Q: The target is a ZC3H12A-like endoribonuclease from Phlebotomus.

Target sequence: MKNRVSVPRKANNALKSKRRTTIGRTKTSKISRKRKTLQGIQLSGRLSKSLVVIDGTNVAMTYGHGSVFSVRGIQIALQKLKSLNKEAIAIVPQKTMKKIYTDNHSLIHSLADAGDVLCAPGKNLPNGTITECNPERFILDAAYYYDGNVLSNSEFDKIAHEKQEWKNLIQSGRIQKYQFNGNELVLL

Starting minibinder: DEEEKIYESYLKEFKKVAEEAIKTGDKKKAKLAFAYMIQLRYVFKTYGPDEVLEAVKKLKEILGIPQN

The predicted pose of the binder on its target:
């Protein structure tokens, strides 16, 4: 039953079913444009923070159907968050700044120049070279340190145990899931 | 060493962009300075000097990010 990851809103919630029917009734009886605005605020209020850290790889690959790192997916996410009056920054692996790892080299560089995209920093090795770190850890740290939400469909469950602040961030509902409906990003 | 050179380069770029952003209120430059500061902290595990901390406060104000 709880094996359904994303269906608890539909399957097990008579209140939710009642609320959706009630939304129709609320529209007719008590509803005003202010109630719809409040519901819109509630939807953007699942993004409870002013800053949203975008998991760039997750978003770009999701838009690219799991096989292409699509910069357009990141652009759509940035545009969506701006329309919700959020500041946003997308974190990507440094390799995606190279032509062969992205579908739009000029666009990802333009987004980086605007401060909308940030490469995950590398790790210093004993020989003085820098290697790329796991972007997921940097994403969680950035969201924690700067008090932001995270936009990602990742559960972060492989690394969540490493820091209590990451566990708390995840458990407090600060990871915002989404889906693409064509060229529109929809918050779940 | 090479790590110190990278740190000094990041700090220099942060200060340059942050000063411009603070003087003008330019949100694009504030975002860029904020990105440099994130990298400074996570690459080098340092808060930076006090002037960096004060600059971060002002950058958050420009970007509409709450203080914490």
């Amino acid at each position: 039953m709880k094996n359904r990851v994303s269906v608890p809103r539909k399957a097990n919630n008579a209140l939710k079913s009642k609320r959706r029917t009630t939304i129709g009734r609320t529209k007719t009886s008590k509803i005003s444009r202010k109630r719809k605005t409040l519901q819109g605020i509630q939807l953007s209020g699942r993004l409870s923070k002013s800053l949203v850290v975008i998991d760039g790889t997750n978003v770009a690959m999701t838009y690219g159907h799991g096989s292409v790192f699509s910069v357009r997916g990141i652009q759509i996410a940035l545009q969506k968050l701006k329309s919700l009056n959020k500041e946003a920054i997308a974190i990507v692996p440094q390799k995606t700044m190279k032509k062969i790892y992205t579908d739009n080299h000029s666009l990802i560089h333009s987004l980086a120049d605007a401060g909308d995209v940030l490469c995950a920093p590398g790790k210093n090795l004993p020989n003085g070279t820098i290697t790329e770190c796991n972007p997921e850890r940097f994403i969680l740290d950035a969201a924690y340190y700067y008090d932001g939400n995270v936009l990602s469909n990742s559960e972060f469950d492989k690394i969540a145990h490493e820091k209590q602040e990451w566990k708390n961030l995840i458990q407090s509902g600060r990871i915002q899931k989404y889906q693409f409906n064509g060229n529109e990003l929809v918050l779940l | 060493d090479e790590e110190e050179k990278i740190y000094e380069s990041y700090l220099k770029e942060f200060k340059k962009v942050a000063e411009e952003a603070i003087k003008t209120g330019d949100k694009k430059k504030a975002k860029l300075a904020f990105a440099y500061m994130i990298q400074l902290r996570y690459v080098f595990k340092t808060y930076g000097p006090d002037e960096v901390l004060e600059a971060v406060k002002k950058l958050k104000e420009i970007l509409g990010i709450p203080q914490n």

A: All structures, gains, losses and ties described here are computed, not measured.

Q: The first design is I22E/F34R. Binder Ile22 has no steady target contact, while Phe34, on helix 2, rests against target Leu51 and Tyr146. What is the expected effect on binding?

A: A large predicted gain, making this the current lead. Neither new residue holds a steady contact, but the binder shifts, and its Arg41 forms a salt bridge with target Asp141. The benefit may come from this repositioning, though neither substitution can be credited alone.

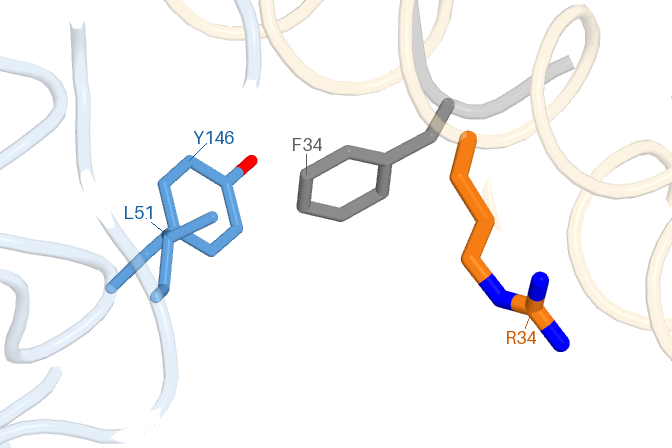
F34R beside target Leu51 and Tyr146, with the old side chain gray, the new one orange and target residues blue. Each close-up shows one of several predicted models, with close polar atoms joined by dashes; the text follows the consensus of the predictions, so the two can differ.

Q: Next is K31Y/A35T, in helix 2. Lys31 pairs with target Asp116 and hydrogen-bonds to Ala88's backbone; Ala35 grazes target Ile89, Gly115 and Leu118. What happens to binding?

A: Decline, predicted to be steep. No reliable bound arrangement emerges. Tyrosine cannot keep the salt bridge, and branched threonine suits a helix less well than alanine; either could contribute.

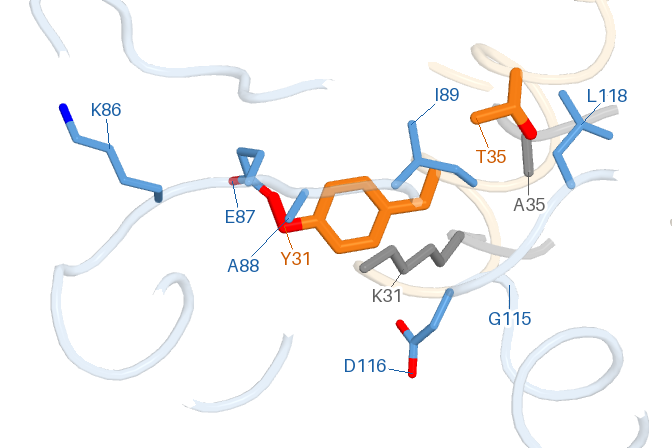
K31Y/A35T near target Ala88, Asp116 and Leu118.

Q: Would D1Q/Y42L hurt the binder's grip? Its terminal Asp1 has no lasting contact, while Tyr42, in helix 2, lies against target Pro121, Arg137, Phe138 and Asp141.

A: Yes, predicted binding weakens. Leu42 keeps Pro121 and Phe138 and reaches target Ile91, but loses Arg137 and Asp141 as the binder moves. Leucine probably covers this partly polar patch less well than tyrosine.

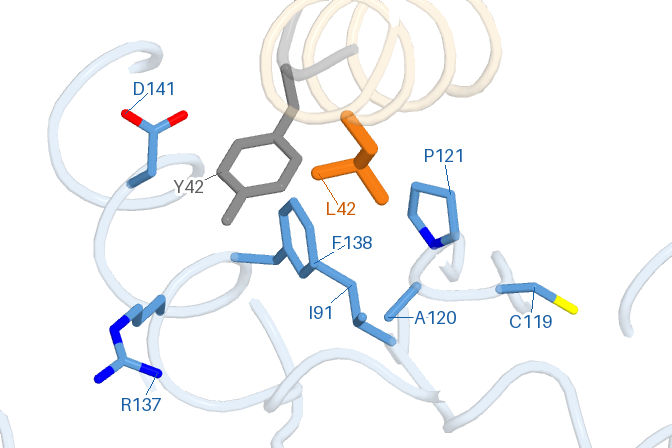
Y42L among target Ile91, Pro121, Arg137, Phe138 and Asp141.

Q: Y42K/E54Q replaces the same tyrosine, along with helix 3's Glu54, which brushes target Asn124. Will the binder engage more strongly?

A: No, much less strongly in the model, with no trustworthy placement. Lysine lacks a ring to lay against Pro121 and Phe138 and may be repelled by Arg137, although E54Q could share the blame.

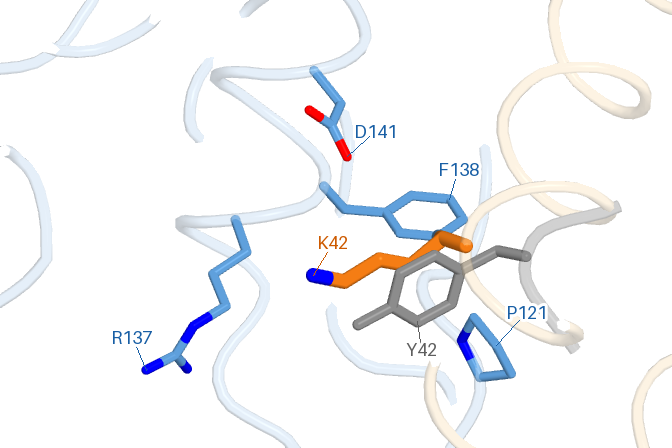
Y42K beside target Pro121, Arg137, Phe138 and Asp141.

Q: In helix 2, Ile38 touches target Phe138 and Tyr146, while Phe44 has no steady partner. Is I38F/F44Y an improvement over the current lead?

A: No, a large predicted step backward. Phe38 additionally reaches target Asp141, Ala142 and Tyr145, Tyr44 remains unengaged, and binder Lys31 loses its packing against Asp116. The bulky ring may fit poorly despite touching more residues.

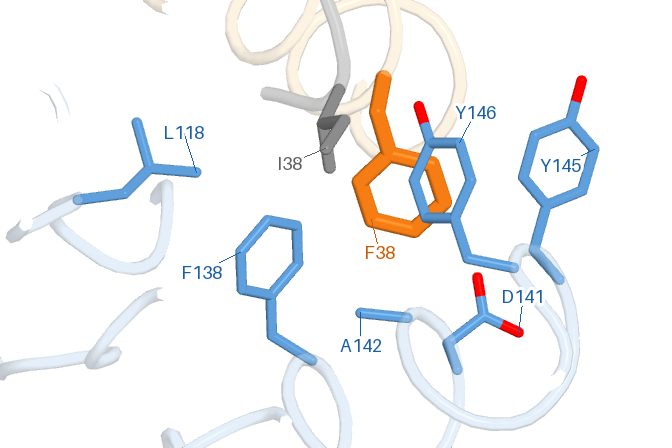
I38F against target Phe138, Asp141, Ala142, Tyr145 and Tyr146.

Q: K28F/L32N alters helix 2, where Lys28 leans on target Ala114 and Leu32 skims the stretch from Ala112 to Gly115. What effect is expected?

A: It is expected to diminish binding. Phe28 contacts target Asp113, and Asn32 hydrogen-bonds to that residue's backbone, but binder Lys31 loses its bond to Ala88 and its packing on Asp116. Disturbing this lysine may outweigh the gains.

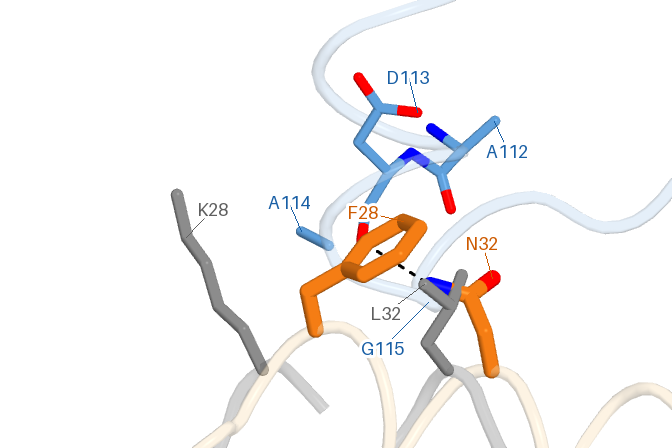
K28F/L32N along target Ala112, Asp113, Ala114 and Gly115.

Q: Y42H/F44M changes the tyrosine lying across target Pro121 and Phe138, plus the unengaged Phe44. How would you sum up the consequence?

A: A sharp predicted decline. His42 keeps tyrosine's neighbors and hydrogen-bonds to target Asp141, yet the binder shifts, and its Arg41 and Lys45 both lose their salt bridges to Asp141. That looks like a poor trade, though Met44's part is unknown.

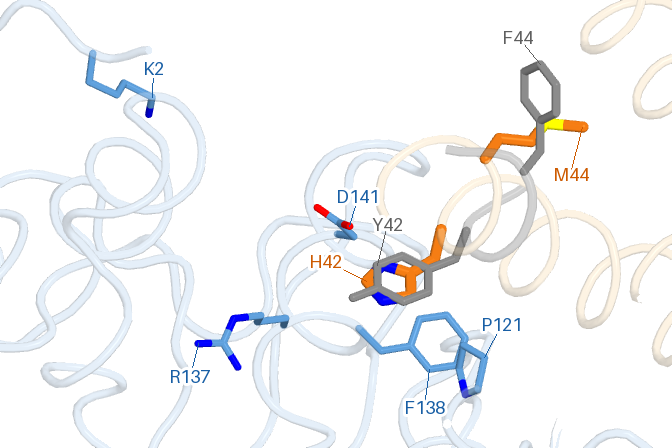
Y42H/F44M with target Pro121, Arg137, Phe138 and Asp141.

Q: Would A35R/E54K loosen the grip? Ala35 only grazes target Ile89, Gly115 and Leu118, and Glu54 only grazes Asn124.

A: No, predicted binding improves, and this becomes the current lead. Arg35 packs against those three neighbors, forms a salt bridge with target Glu87 and hydrogen-bonds to Gly115's backbone. In the shifted complex, binder Lys54 and Glu51 both meet Asn124, Glu51 through hydrogen bonds. Either region could supply the gain.

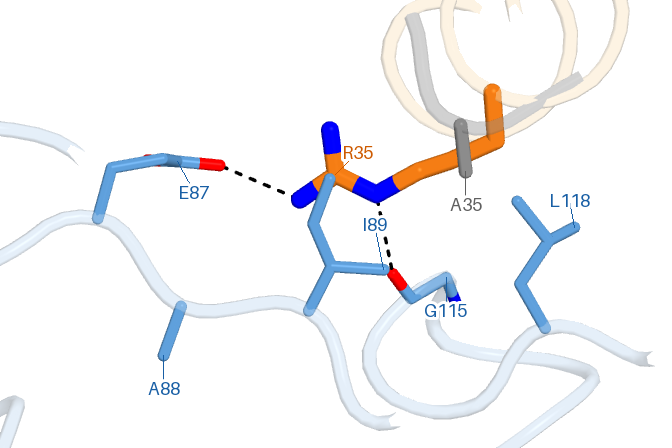
A35R near target Glu87, Ile89, Gly115 and Leu118.

Q: Helix 2's Val43 sits against target Pro121, while Gln67, in the tail, has no stable contact. Will V43A/Q67N engage the target more strongly?

A: No, far less strongly by prediction. Ala43 still touches Pro121 and Asn67 stays free, but the binder moves, and its Glu51 and Lys54 stop packing on Asn124. Valine's bulk may help position the binder against this target loop.

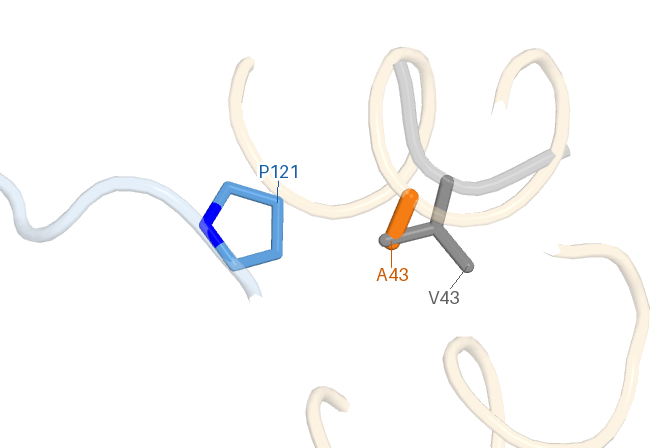
V43A beside target Pro121.

Q: R35A/P49L removes the arginine contacting target Glu87, Ile89, Gly115 and Leu118, and replaces helix 3's Pro49, which has no steady contact. Does it improve on the current lead?

A: Yes, a predicted improvement, and it takes over as the current lead. Ala35 packs on Leu118, binder Lys31 regains its bond to Ala88's backbone, and binder Leu32 meets Gly115. Leu49 stays off the interface but may steady its helix. Arg35's many contacts appear dispensable.

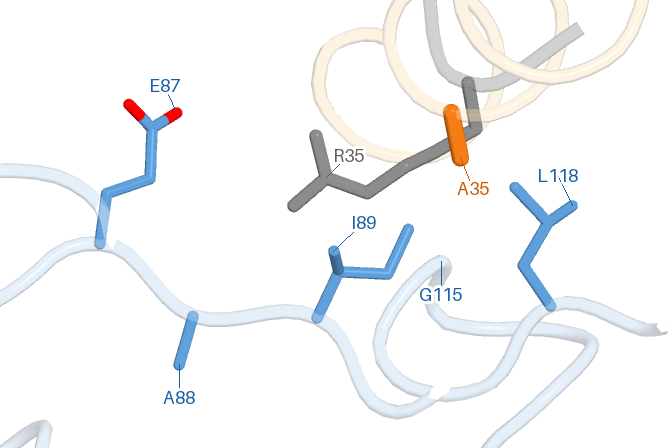
R35A near target Glu87, Gly115 and Leu118.

Q: What should E4K/Q39L do? Helix 1's Glu4 has no steady partner; helix 2's Gln39 touches target Leu118 and Pro121 and hydrogen-bonds to Cys119's backbone.

A: It is expected to have little effect, so the current lead stays. Leu39 loses the hydrogen bond but adds target Phe138 to its packing, plausibly an even exchange. Lys4 merely brushes target Lys34.

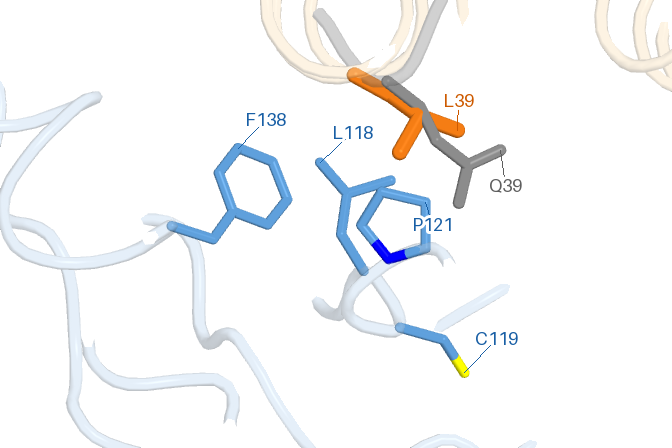
Q39L among target Leu118, Cys119, Pro121 and Phe138.

Q: Binder Ile38 now contacts target Leu118, Phe138 and Tyr146, while Lys45, also in helix 2, pairs with Asp141 near the target's like-charged Lys163. Briefly, what follows from I38V/K45D?

A: A large predicted decline. Val38 trades Leu118 for target Ala142, Asp45 only skims target Tyr145, and the salt bridges from both binder positions 41 and 45 vanish. Placing an acid near Asp141 is a likely cause, perhaps compounded by valine's shorter reach.

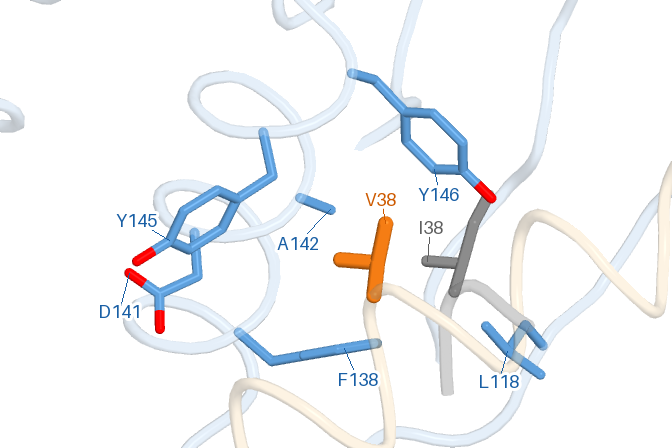
I38V among target Leu118, Phe138, Ala142 and Tyr146.

Q: Would L32Y/R41Q hurt the grip? Leu32 rests on target Asp113 and Gly115; helix 2's Arg41 pairs with Asp141 and lies against Tyr145.

A: Yes, predicted binding weakens greatly, and no dependable complex is found. Neutral glutamine cannot form the salt bridge, and tyrosine might crowd the target backbone, but their effects cannot be separated.

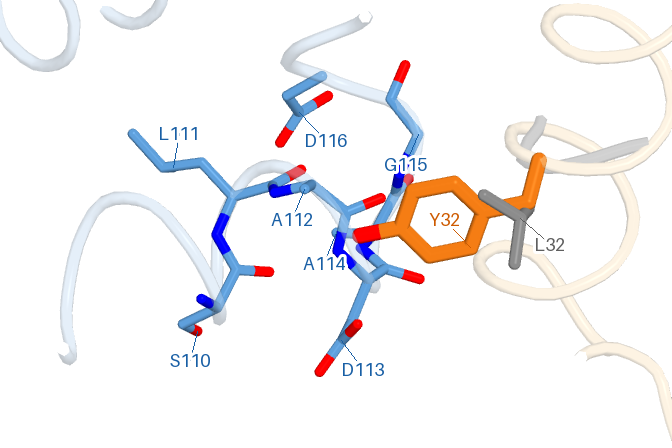
L32Y, laid onto the earlier design's pose, near target Asp113 and Gly115.

Q: Q39L/K54S replaces the glutamine bonded to target Cys119 and the lysine resting on Asn124. Will it bind more strongly?

A: No, about as strongly in the model, and it is not kept. Leu39 again reaches target Phe138. The binder shifts, Ser54 barely reaches Asn124, and binder Glu51 stops packing there, suggesting that this packing is not essential.

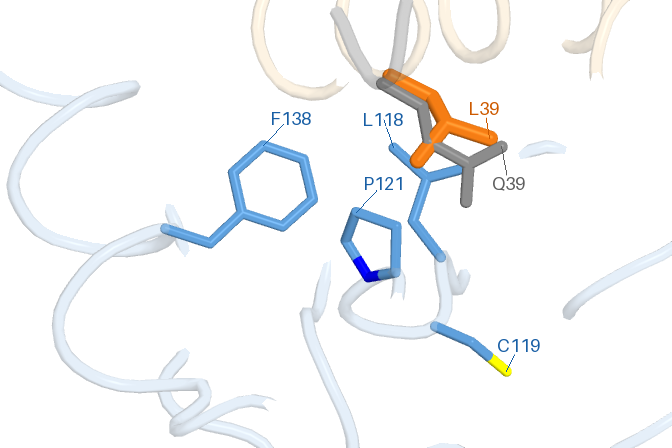
Q39L beside target Leu118, Cys119, Pro121 and Phe138.

Q: Is Q39I/R41K an improvement? Gln39 contacts target Leu118, Cys119 and Pro121, while Arg41 holds Asp141 and Tyr145.

A: No, a major predicted step backward, without a credible bound position. Lysine keeps the charge but may lack the reach and flat tip that suit Asp141 and Tyr145. Isoleucine, branched closer to the backbone than leucine, could also be responsible.

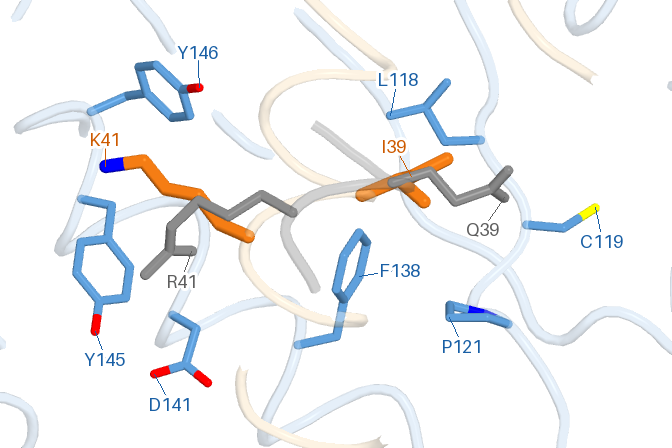
Q39I/R41K near target Leu118, Pro121, Asp141 and Tyr145.

Q: Which design is best overall?

A: The one carrying I22E/F34R/P49L/E54K, with Ala35 restored. It is predicted to bind far better than the start, with a confidently modelled interface in which binder Arg34 pairs with target Glu87.

Final sequence: DEEEKIYESYLKEFKKVAEEAEKTGDKKKAKLARAYMIQLRYVFKTYGLDEVLKAVKKLKEILGIPQN

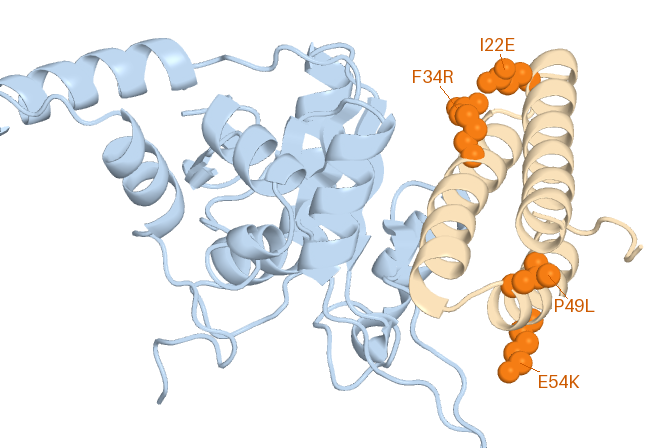
The final complex, with the target pale blue, the binder pale orange and side chains that differ from the start as orange spheres.

Q: What does this target want from a binder?

A: The predictions favor an interface carried by helix 2, with a closely fitted nonpolar center: binder Ile38 against target Leu118, Phe138 and Tyr146, and Tyr42 and Val43 against Pro121. Alanine suffices at binder position 35, and 39 accepts glutamine or leucine.

Around that center they favor positive side chains facing the target's acids: Lys31 to Asp116, Arg34 to Glu87, and Arg41 and Lys45 to Asp141. Binder Tyr47 and Glu51 add hydrogen bonds to the target's Pro121–Asn124 loop, while position 54 seems more forgiving.

Substitutions came in pairs, so individual blame is uncertain, but the predictions discourage resizing Ile38, shrinking Val43, replacing Lys31, Arg41 or Tyr42, and putting an acid at 45.